A lone tryptophan, the second-to-last residue of the chain, is the most distinctive feature of this site on a LuxR C-terminal-related transcriptional regulator from Coriobacteriia. The binder is a helical miniprotein of 90 residues that meets this target with its third and fourth helices. Every structure here is computed, and every effect on binding is judged from those models, not measured.

Target sequence: MPVKSSATNHVPEAAEGPAPGAAPSVDDAAIDPEAHLADFAGRFSLTPRETEVLAAATADERPLKHVAADMGISLRVLQRHLTSLYQKTGTQSRVGLTKLFWE

Starting binder: RRESAFWREFERIVFGEEARREAGMSKEEQDNIILRVLVLLLRARRSARRRSMRRLFGRAGRRFARVRNIEELKREGRRFRREYAEELAR

Folding the sequences together gives this model.
């Protein structure tokens, strides 16, 4: 067994992992969009539907009526979800929501 | 050049014809232009491979998120233009 220090070959420096004194930054989470979205949804207790609306509303600059159509809901229903998102996140607009999602 | 697609679109949005017509522009129209910039910066940050570029896009995005109108957008745009060029030169 003298040299399974080849264990050394497989010893990932990640043995200490990112946890010791190095929390992942927001920019790191942005590289993995699904993880970032899930983390954000957890932070603000978003429902699955609110999370879907968040993702759609921050994906591009489509007019909101197009976003609603692509989701198979009316603009009124979309606006109700956005209002809930604004209340839960402390934001007041699609632009404000998008800013917070950037963090 | 490596950033031409991003920069071409950014320049078009911030300094292009639409933004030049700020007179009479509604708040909704101004907010839409601001939203387009934020989405563009988010996409650029997500696709950037260099940490310094991700940080540049992140800081710019947060500044643009505080922009309230087209004049502020253009001012931040000129600042970002310098920062972007400096980062590319490194």

Each variant makes one or more replacements in the baseline, the best binder so far, and is compared with it.

Does I to V at position 34, where the binder's third helix grazes target V95, strengthen its hold on the target?

Result: No, predicted binding gets weaker, and the variant has no reliable placement on the target. Valine is one carbon smaller and less suited to a helix, so it may give this stretch less support.

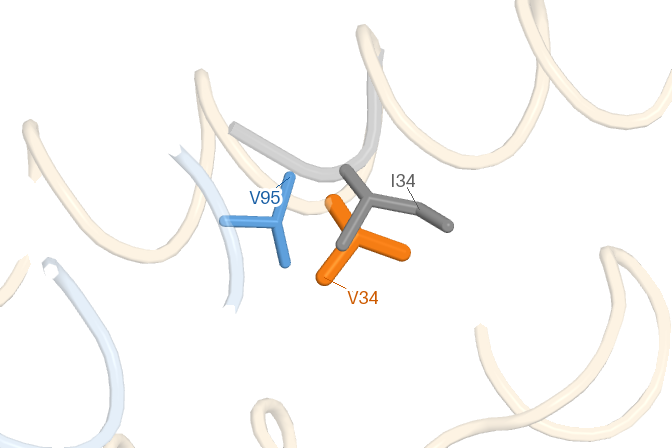
I to V at position 34 beside target V95, with the old side chain gray, the new one orange and the target blue. Only one of the repeated predictions is pictured each time, with dashes for its possible hydrogen bonds; some don't hold up in repeat predictions, and the text doesn't count them.

Is there any binding penalty from G to L at position 61, where a fourth-helix glycine only brushes target W102?

Result: None; the model shows a large bonus, and this variant becomes the baseline. L61 rests against W102, probably giving the broad ring a nonpolar partner that glycine cannot supply. The binder also shifts: its L41 and R45 leave W102 and its R43 loses a hydrogen bond to the backbone of target A59. In exchange, binder L42 meets A59, and binder V39 and R43 engage target E61, the latter through a salt bridge.

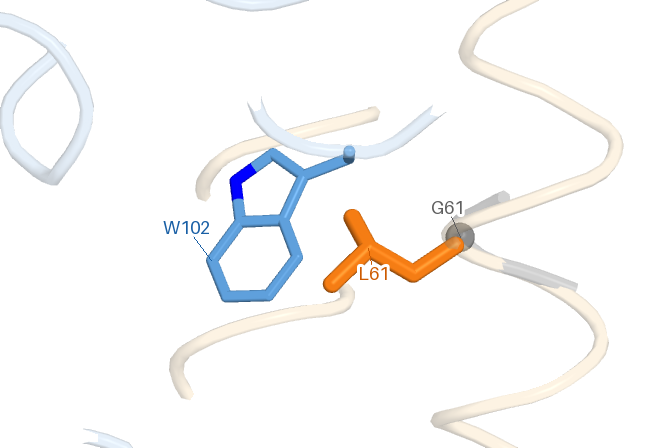
G to L at position 61 beside target W102, with the old binder laid onto the new pose.

Binder R36 lies against target E61, and binder R55 forms a salt bridge with target D27. Would R to S at position 36 together with R to F at position 55 be a step backward?

Result: Yes, predicted binding worsens greatly, and no dependable complex emerges. Both replacements remove positive charge facing acidic residues, a plausible cost, though this pair alone cannot divide the blame.

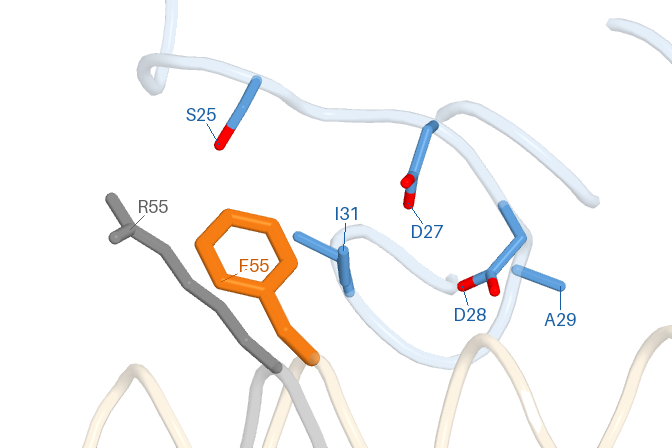
R to F at position 55, with target S25, D27, D28, A29 and I31.

Does R to E at position 68, a binder loop residue in faint contact with target K99, disrupt association with the target?

Result: Yes, modelled association is badly disrupted. E68 does form a salt bridge with K99, but binder R55 and R62 lose theirs with target D27 and D28, and binder A65 leaves target W102. The local charge match seems to be outweighed by these losses along the fourth helix.

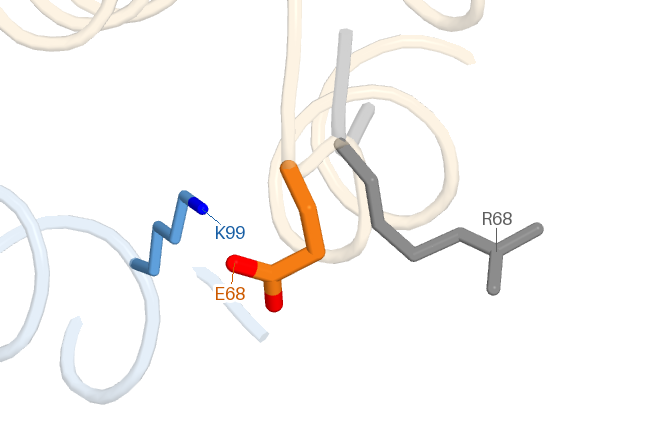
R to E at position 68 beside target K99.

Binder L42 sits against target A59 and W102, and binder R54 against target A29. Is the variant with L to W at position 42 and R to V at position 54 an upgrade or a downgrade?

Result: A predicted downgrade. W42 keeps the leucine's partners, while V54 makes no lasting contact. The binder moves, and its R55 and R62 lose their salt bridges to target D27 and D28. Either the bulkier ring or the missing arginine could be responsible.

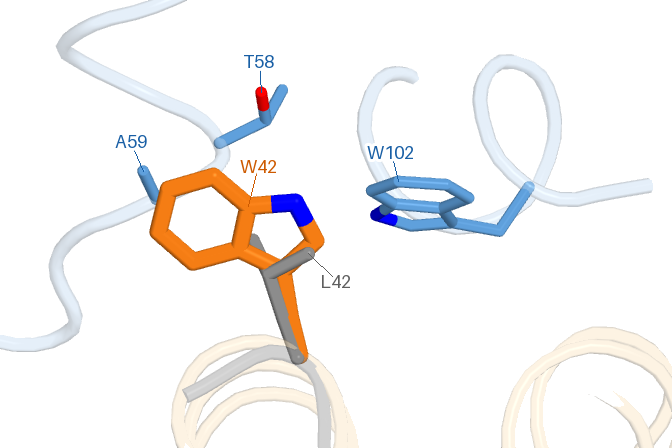
L to W at position 42, with target T58, A59 and W102.

In the fourth helix, binder R59 is linked to target D28 by a backbone hydrogen bond. Does R to A at position 59 strengthen the binder's hold?

Result: No, computed binding gets much weaker. The alanine has no stable partner, and the salt bridge from binder R62 to D28 disappears too. A methyl group may be too short to keep this acidic stretch of the target engaged.

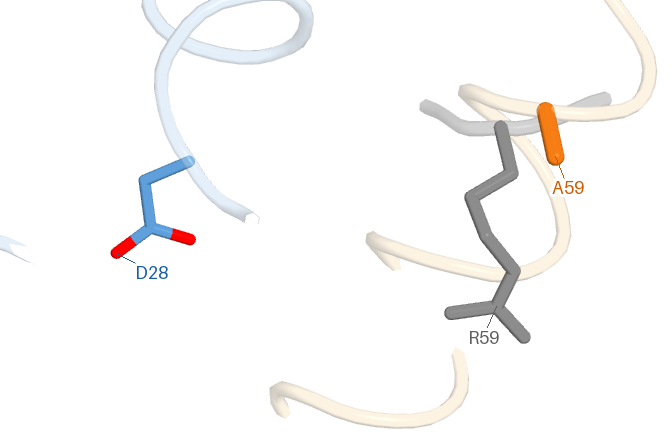
R to A at position 59 beside target D28.

Is there any binding penalty from R to F at position 55 alone, replacing the arginine that pairs with target D27?

Result: Yes, a heavy predicted penalty, with no trustworthy docking arrangement. This replacement is therefore harmful even with binder R36 intact. A rigid, uncharged ring is probably a poor match for the acidic surface around target D27 and D28.

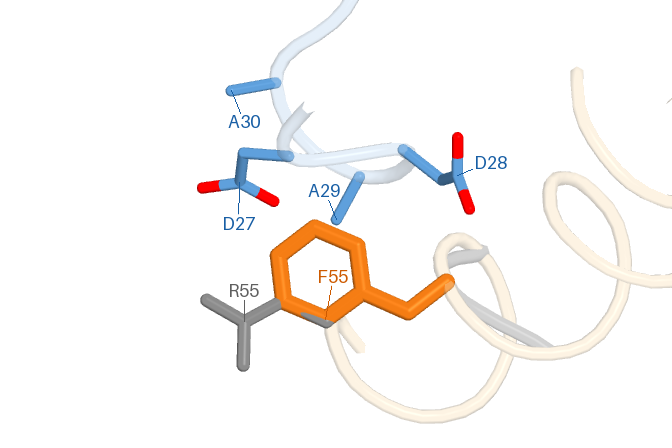
R to F at position 55 near target D27, D28, A29 and A30, with the variant laid onto the earlier design's pose.

Binder D31 lies against target V95, while binder R55 makes its salt bridge to target D27. Would D to L at position 31 combined with R to F at position 55 be a step backward?

Result: Yes, binding is expected to worsen sharply, and the binder's placement is again uncertain. Leucine might seem a natural partner for valine, but it does not rescue F55. Its own effect remains unknown.

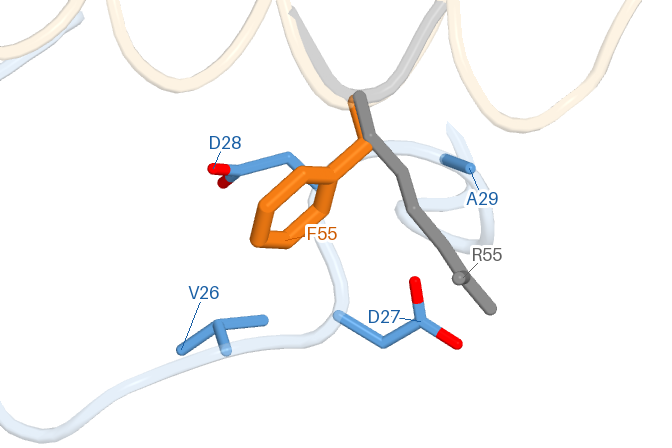
R to F at position 55 near target V26, D27, D28 and A29, with the variant laid onto the earlier design's pose.

Binder L35 nestles among target E61, R94 and T98, and binder R68 just reaches target K99. Does L to F at position 35 with R to E at position 68 disrupt association?

Result: No, predicted association is promoted, and both replacements enter the baseline. F35 keeps the leucine's contacts and adds target V95, while E68 forms a salt bridge with K99. Since E68 alone does badly on the same baseline, F35 makes the difference, probably by filling the space between these target residues more fully. Whether E68 helps once F35 is present is untested.

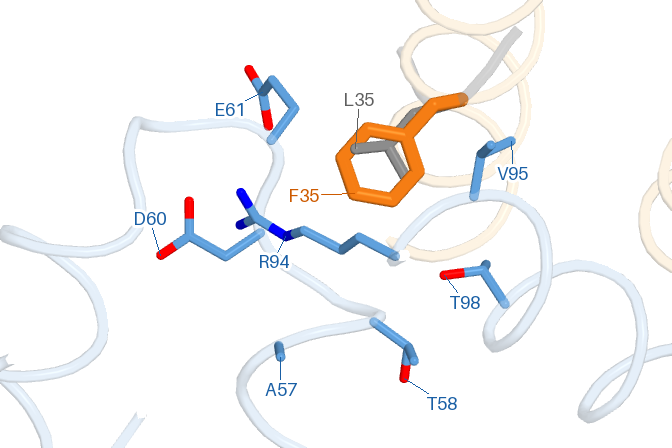
L to F at position 35, with target A57, T58, D60, E61, R94, V95 and T98.

In the fourth helix, binder A65 tucks against target K99 and W102. Is A to S at position 65 an upgrade or a downgrade?

Result: A downgrade in the model. S65 keeps K99 but loses W102, and the binder shifts, with its R62 gaining a salt bridge to target D27. A polar hydroxyl likely suits this spot beside the tryptophan less well than a plain methyl group.

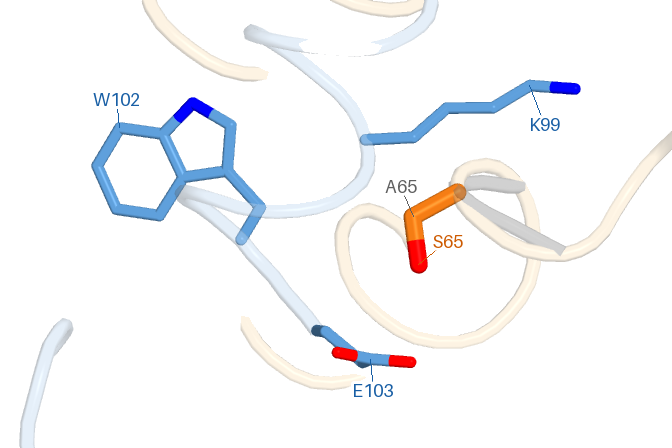
A to S at position 65 near target K99, W102 and E103, with the old binder laid onto the new pose.

Does A to R at position 65, replacing that same alanine against target K99 and W102, strengthen the binder's hold?

Result: No, predicted binding gets far weaker, and no convincing bound arrangement appears. Arginine is probably too long for the space, and it brings positive charge close to the lysine.

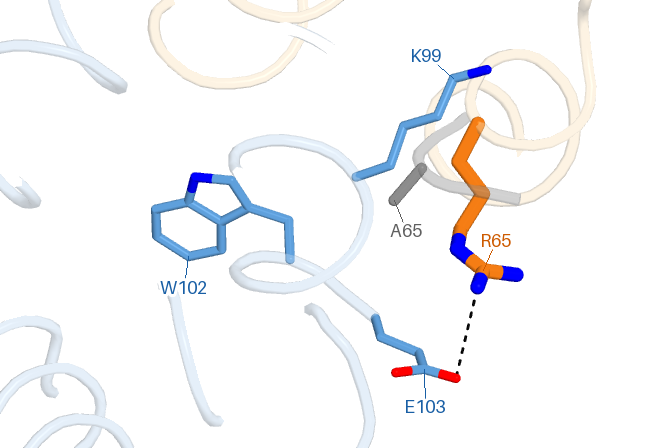
A to R at position 65, with target K99, W102 and E103.

Is there any binding penalty from R to A at position 54, a fourth-helix residue with no consistent target contact in the current baseline?

Result: Yes, a predicted penalty. The alanine has no consistent partner either, so the contacts do not explain the loss. Longer-range attraction between the arginine and the acidic target is one possibility.

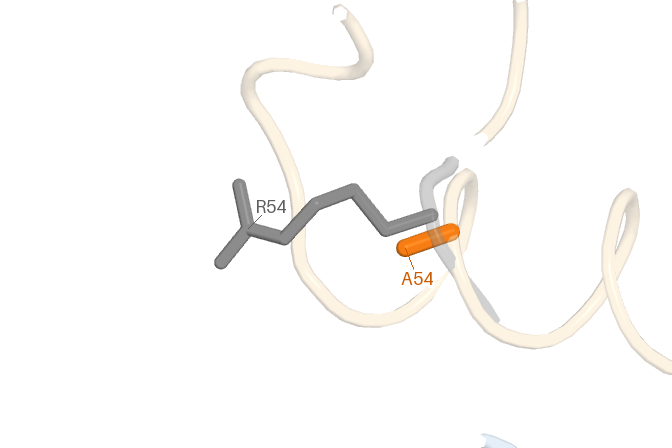
R to A at position 54, with no target residue close enough to be drawn.

Binder R59 now leans on target D28. Would R to Y at position 59 be a step backward?

Result: No, the prediction is more like standing still, and the baseline keeps R59. Y59 lies against target D27 and hydrogen-bonds to it, while binder R45 gains contact with target I31 and a hydrogen bond to the backbone of target A30. Set beside the alanine variant, this suggests that position 59 needs reach and perhaps a polar group more than a positive charge.

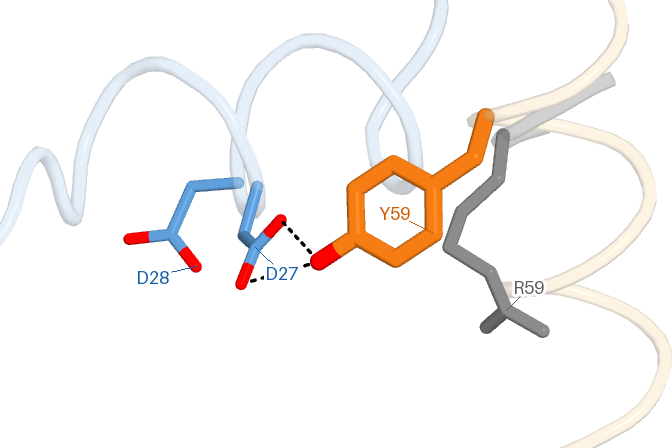
R to Y at position 59, with target D27 and D28.

Binder F35 contacts target E61, R94, V95 and T98, and binder L61 contacts target W102. Does F to K at position 35 with L to Y at position 61 disrupt association?

Result: Yes, computed association is severely disrupted, leaving no well-defined complex. Lysine gives up the ring's broad packing surface, and tyrosine may crowd the tryptophan. Neither is tested alone, so their shares are unknown.

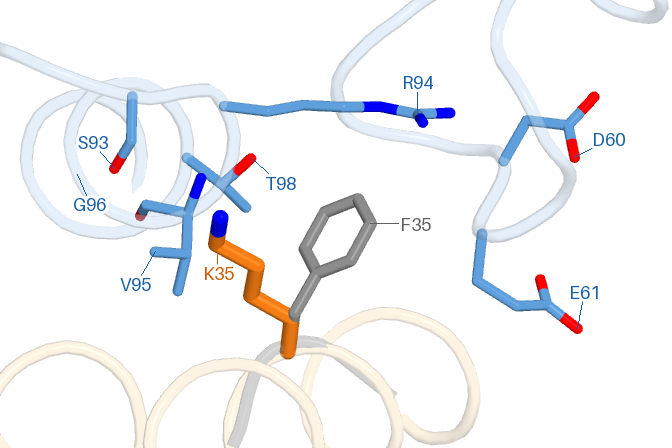
F to K at position 35 near target residues including E61, R94, V95 and T98, with the variant laid onto the earlier design's pose.

In the third helix, binder R45 hydrogen-bonds to the backbone of target I31. Is R to A at position 45 an upgrade or a downgrade?

Result: A predicted upgrade, and A45 joins the baseline. The alanine only skims target I31, so new contacts do not account for the gain. Alanine favors helices, and the old hydrogen bond may not have repaid the cost of pinning down a long, flexible side chain.

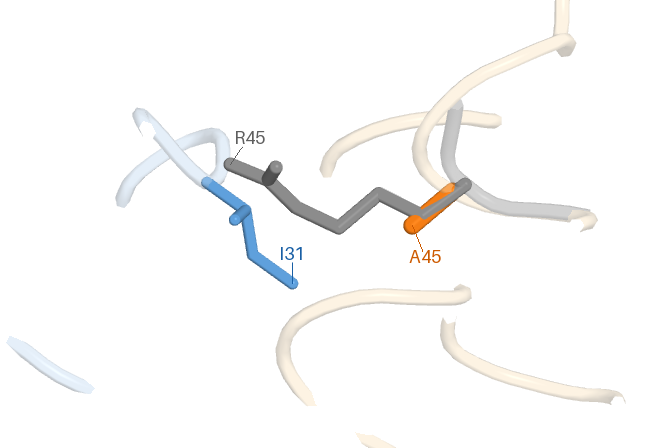
R to A at position 45 beside target I31, with the old binder laid onto the new pose.

Does L to D at position 61, where the binder's leucine rests on target W102, strengthen its hold?

Result: No, modelled binding gets much weaker, and the binder cannot be placed with confidence. Aspartate is short, charged and costly to shield from water. Like the comparison with glycine, this points to nonpolar packing as the likely value of L61.

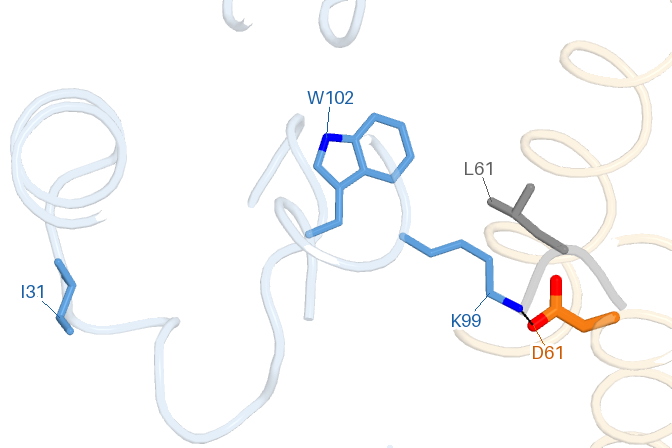
L to D at position 61, with target I31, K99 and W102.

Is there any binding penalty from D to N at position 31, where the binder's third helix meets target V95?

Result: Yes, a large predicted penalty, despite the similar shape. N31 still touches V95. Farther along, binder V39 leaves target A59, and the salt bridge to target E61 passes from binder R43 to R36. The local contact does not explain so large a drop, though the negative charge may help to position the helix.

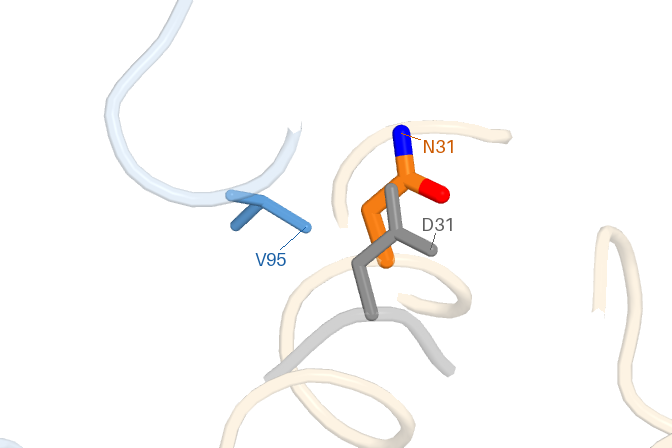
D to N at position 31 beside target V95.

Binder R55 now lies against target A30, and binder A65 against target K99, W102 and E103. Would R to L at position 55 with A to G at position 65 be a step backward?

Result: Yes, predicted binding worsens greatly. L55 finds no lasting partner, and G65 retains only a glancing contact with K99. Binder R36 gains a salt bridge to target E61, but binder V39 and R43 lose their contacts there, and binder L42 leaves target A59. Both replacements shorten a contacting side chain and glycine may loosen the helix, so either could contribute.

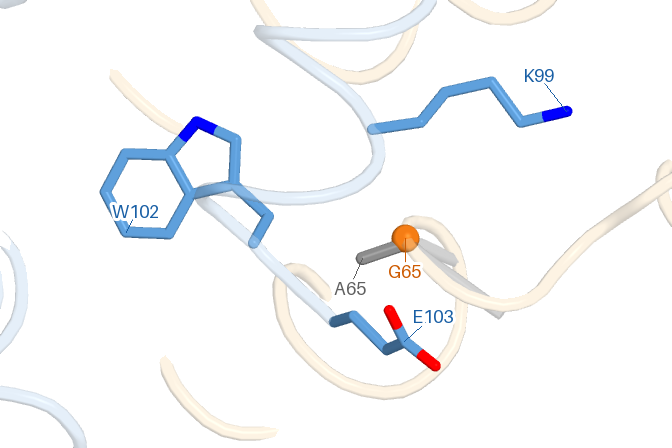
A to G at position 65 near target K99, W102 and E103, with the old binder laid onto the new pose.

Does L to D at position 38, a third-helix leucine set against target T98, disrupt association?

Result: Yes, association is strongly disrupted in the model. The binder adopts a different orientation, with its D38 against target V95. A charge in the middle of the helix's nonpolar face probably makes the earlier arrangement unfavorable.

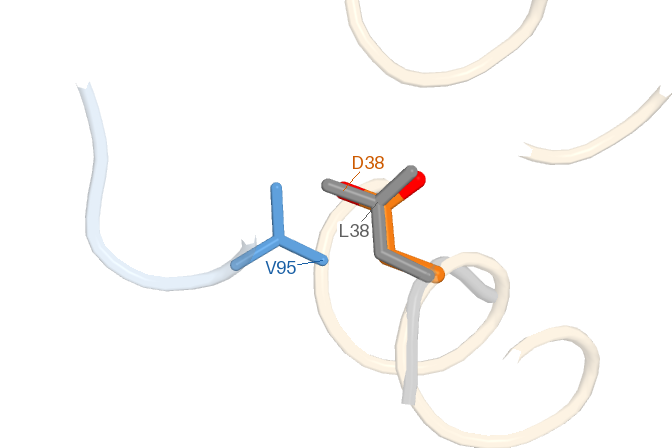
L to D at position 38 beside target V95, with the old binder laid onto the new pose.

The best design overall carries L to F at position 35, R to A at position 45, G to L at position 61 and R to E at position 68. It is predicted to bind far better than the starting binder, and its interface is modelled with confidence.

Final binder: RRESAFWREFERIVFGEEARREAGMSKEEQDNIIFRVLVLLLRAARSARRRSMRRLFGRALRRFARVENIEELKREGRRFRREYAEELAR

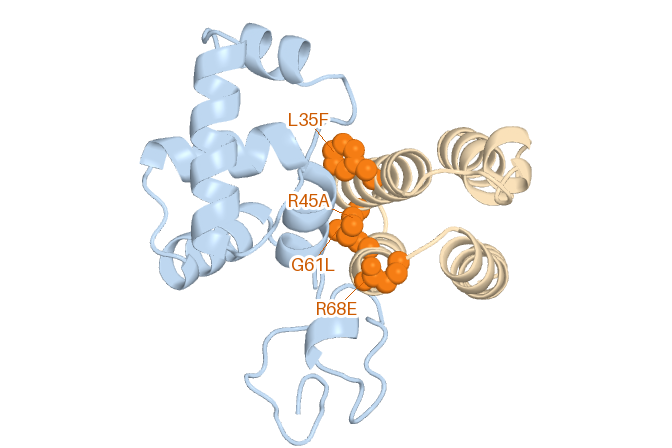
The whole final complex, with the target pale blue, the binder pale orange and the side chains that differ from the start as orange spheres.

The predictions favor a binder that surrounds target W102 with nonpolar side chains of fitting size: leucine at position 61, alanine at 65 and the retained leucine at 42. Along the binder's third helix, they favor phenylalanine at 35 against target D60, E61, R94, V95 and T98, leucine at 38 against T98, and aspartate over asparagine at 31. Binder V39 adds packing beside target A59 to E61, and binder R43 pairs with E61, though neither is varied.

Near the target's acidic D27 and D28, the models prefer arginine at binder positions 54 and 55, a long side chain with a polar end (arginine or tyrosine) at 59, and alanine over arginine at nearby position 45. Binder E68 pairs with target K99 but succeeds only alongside F35. The predictions argue against aspartate at binder positions 38 and 61, polarity or bulk at 65, phenylalanine at 55, and trimming the side chains at 34, 54 or 59.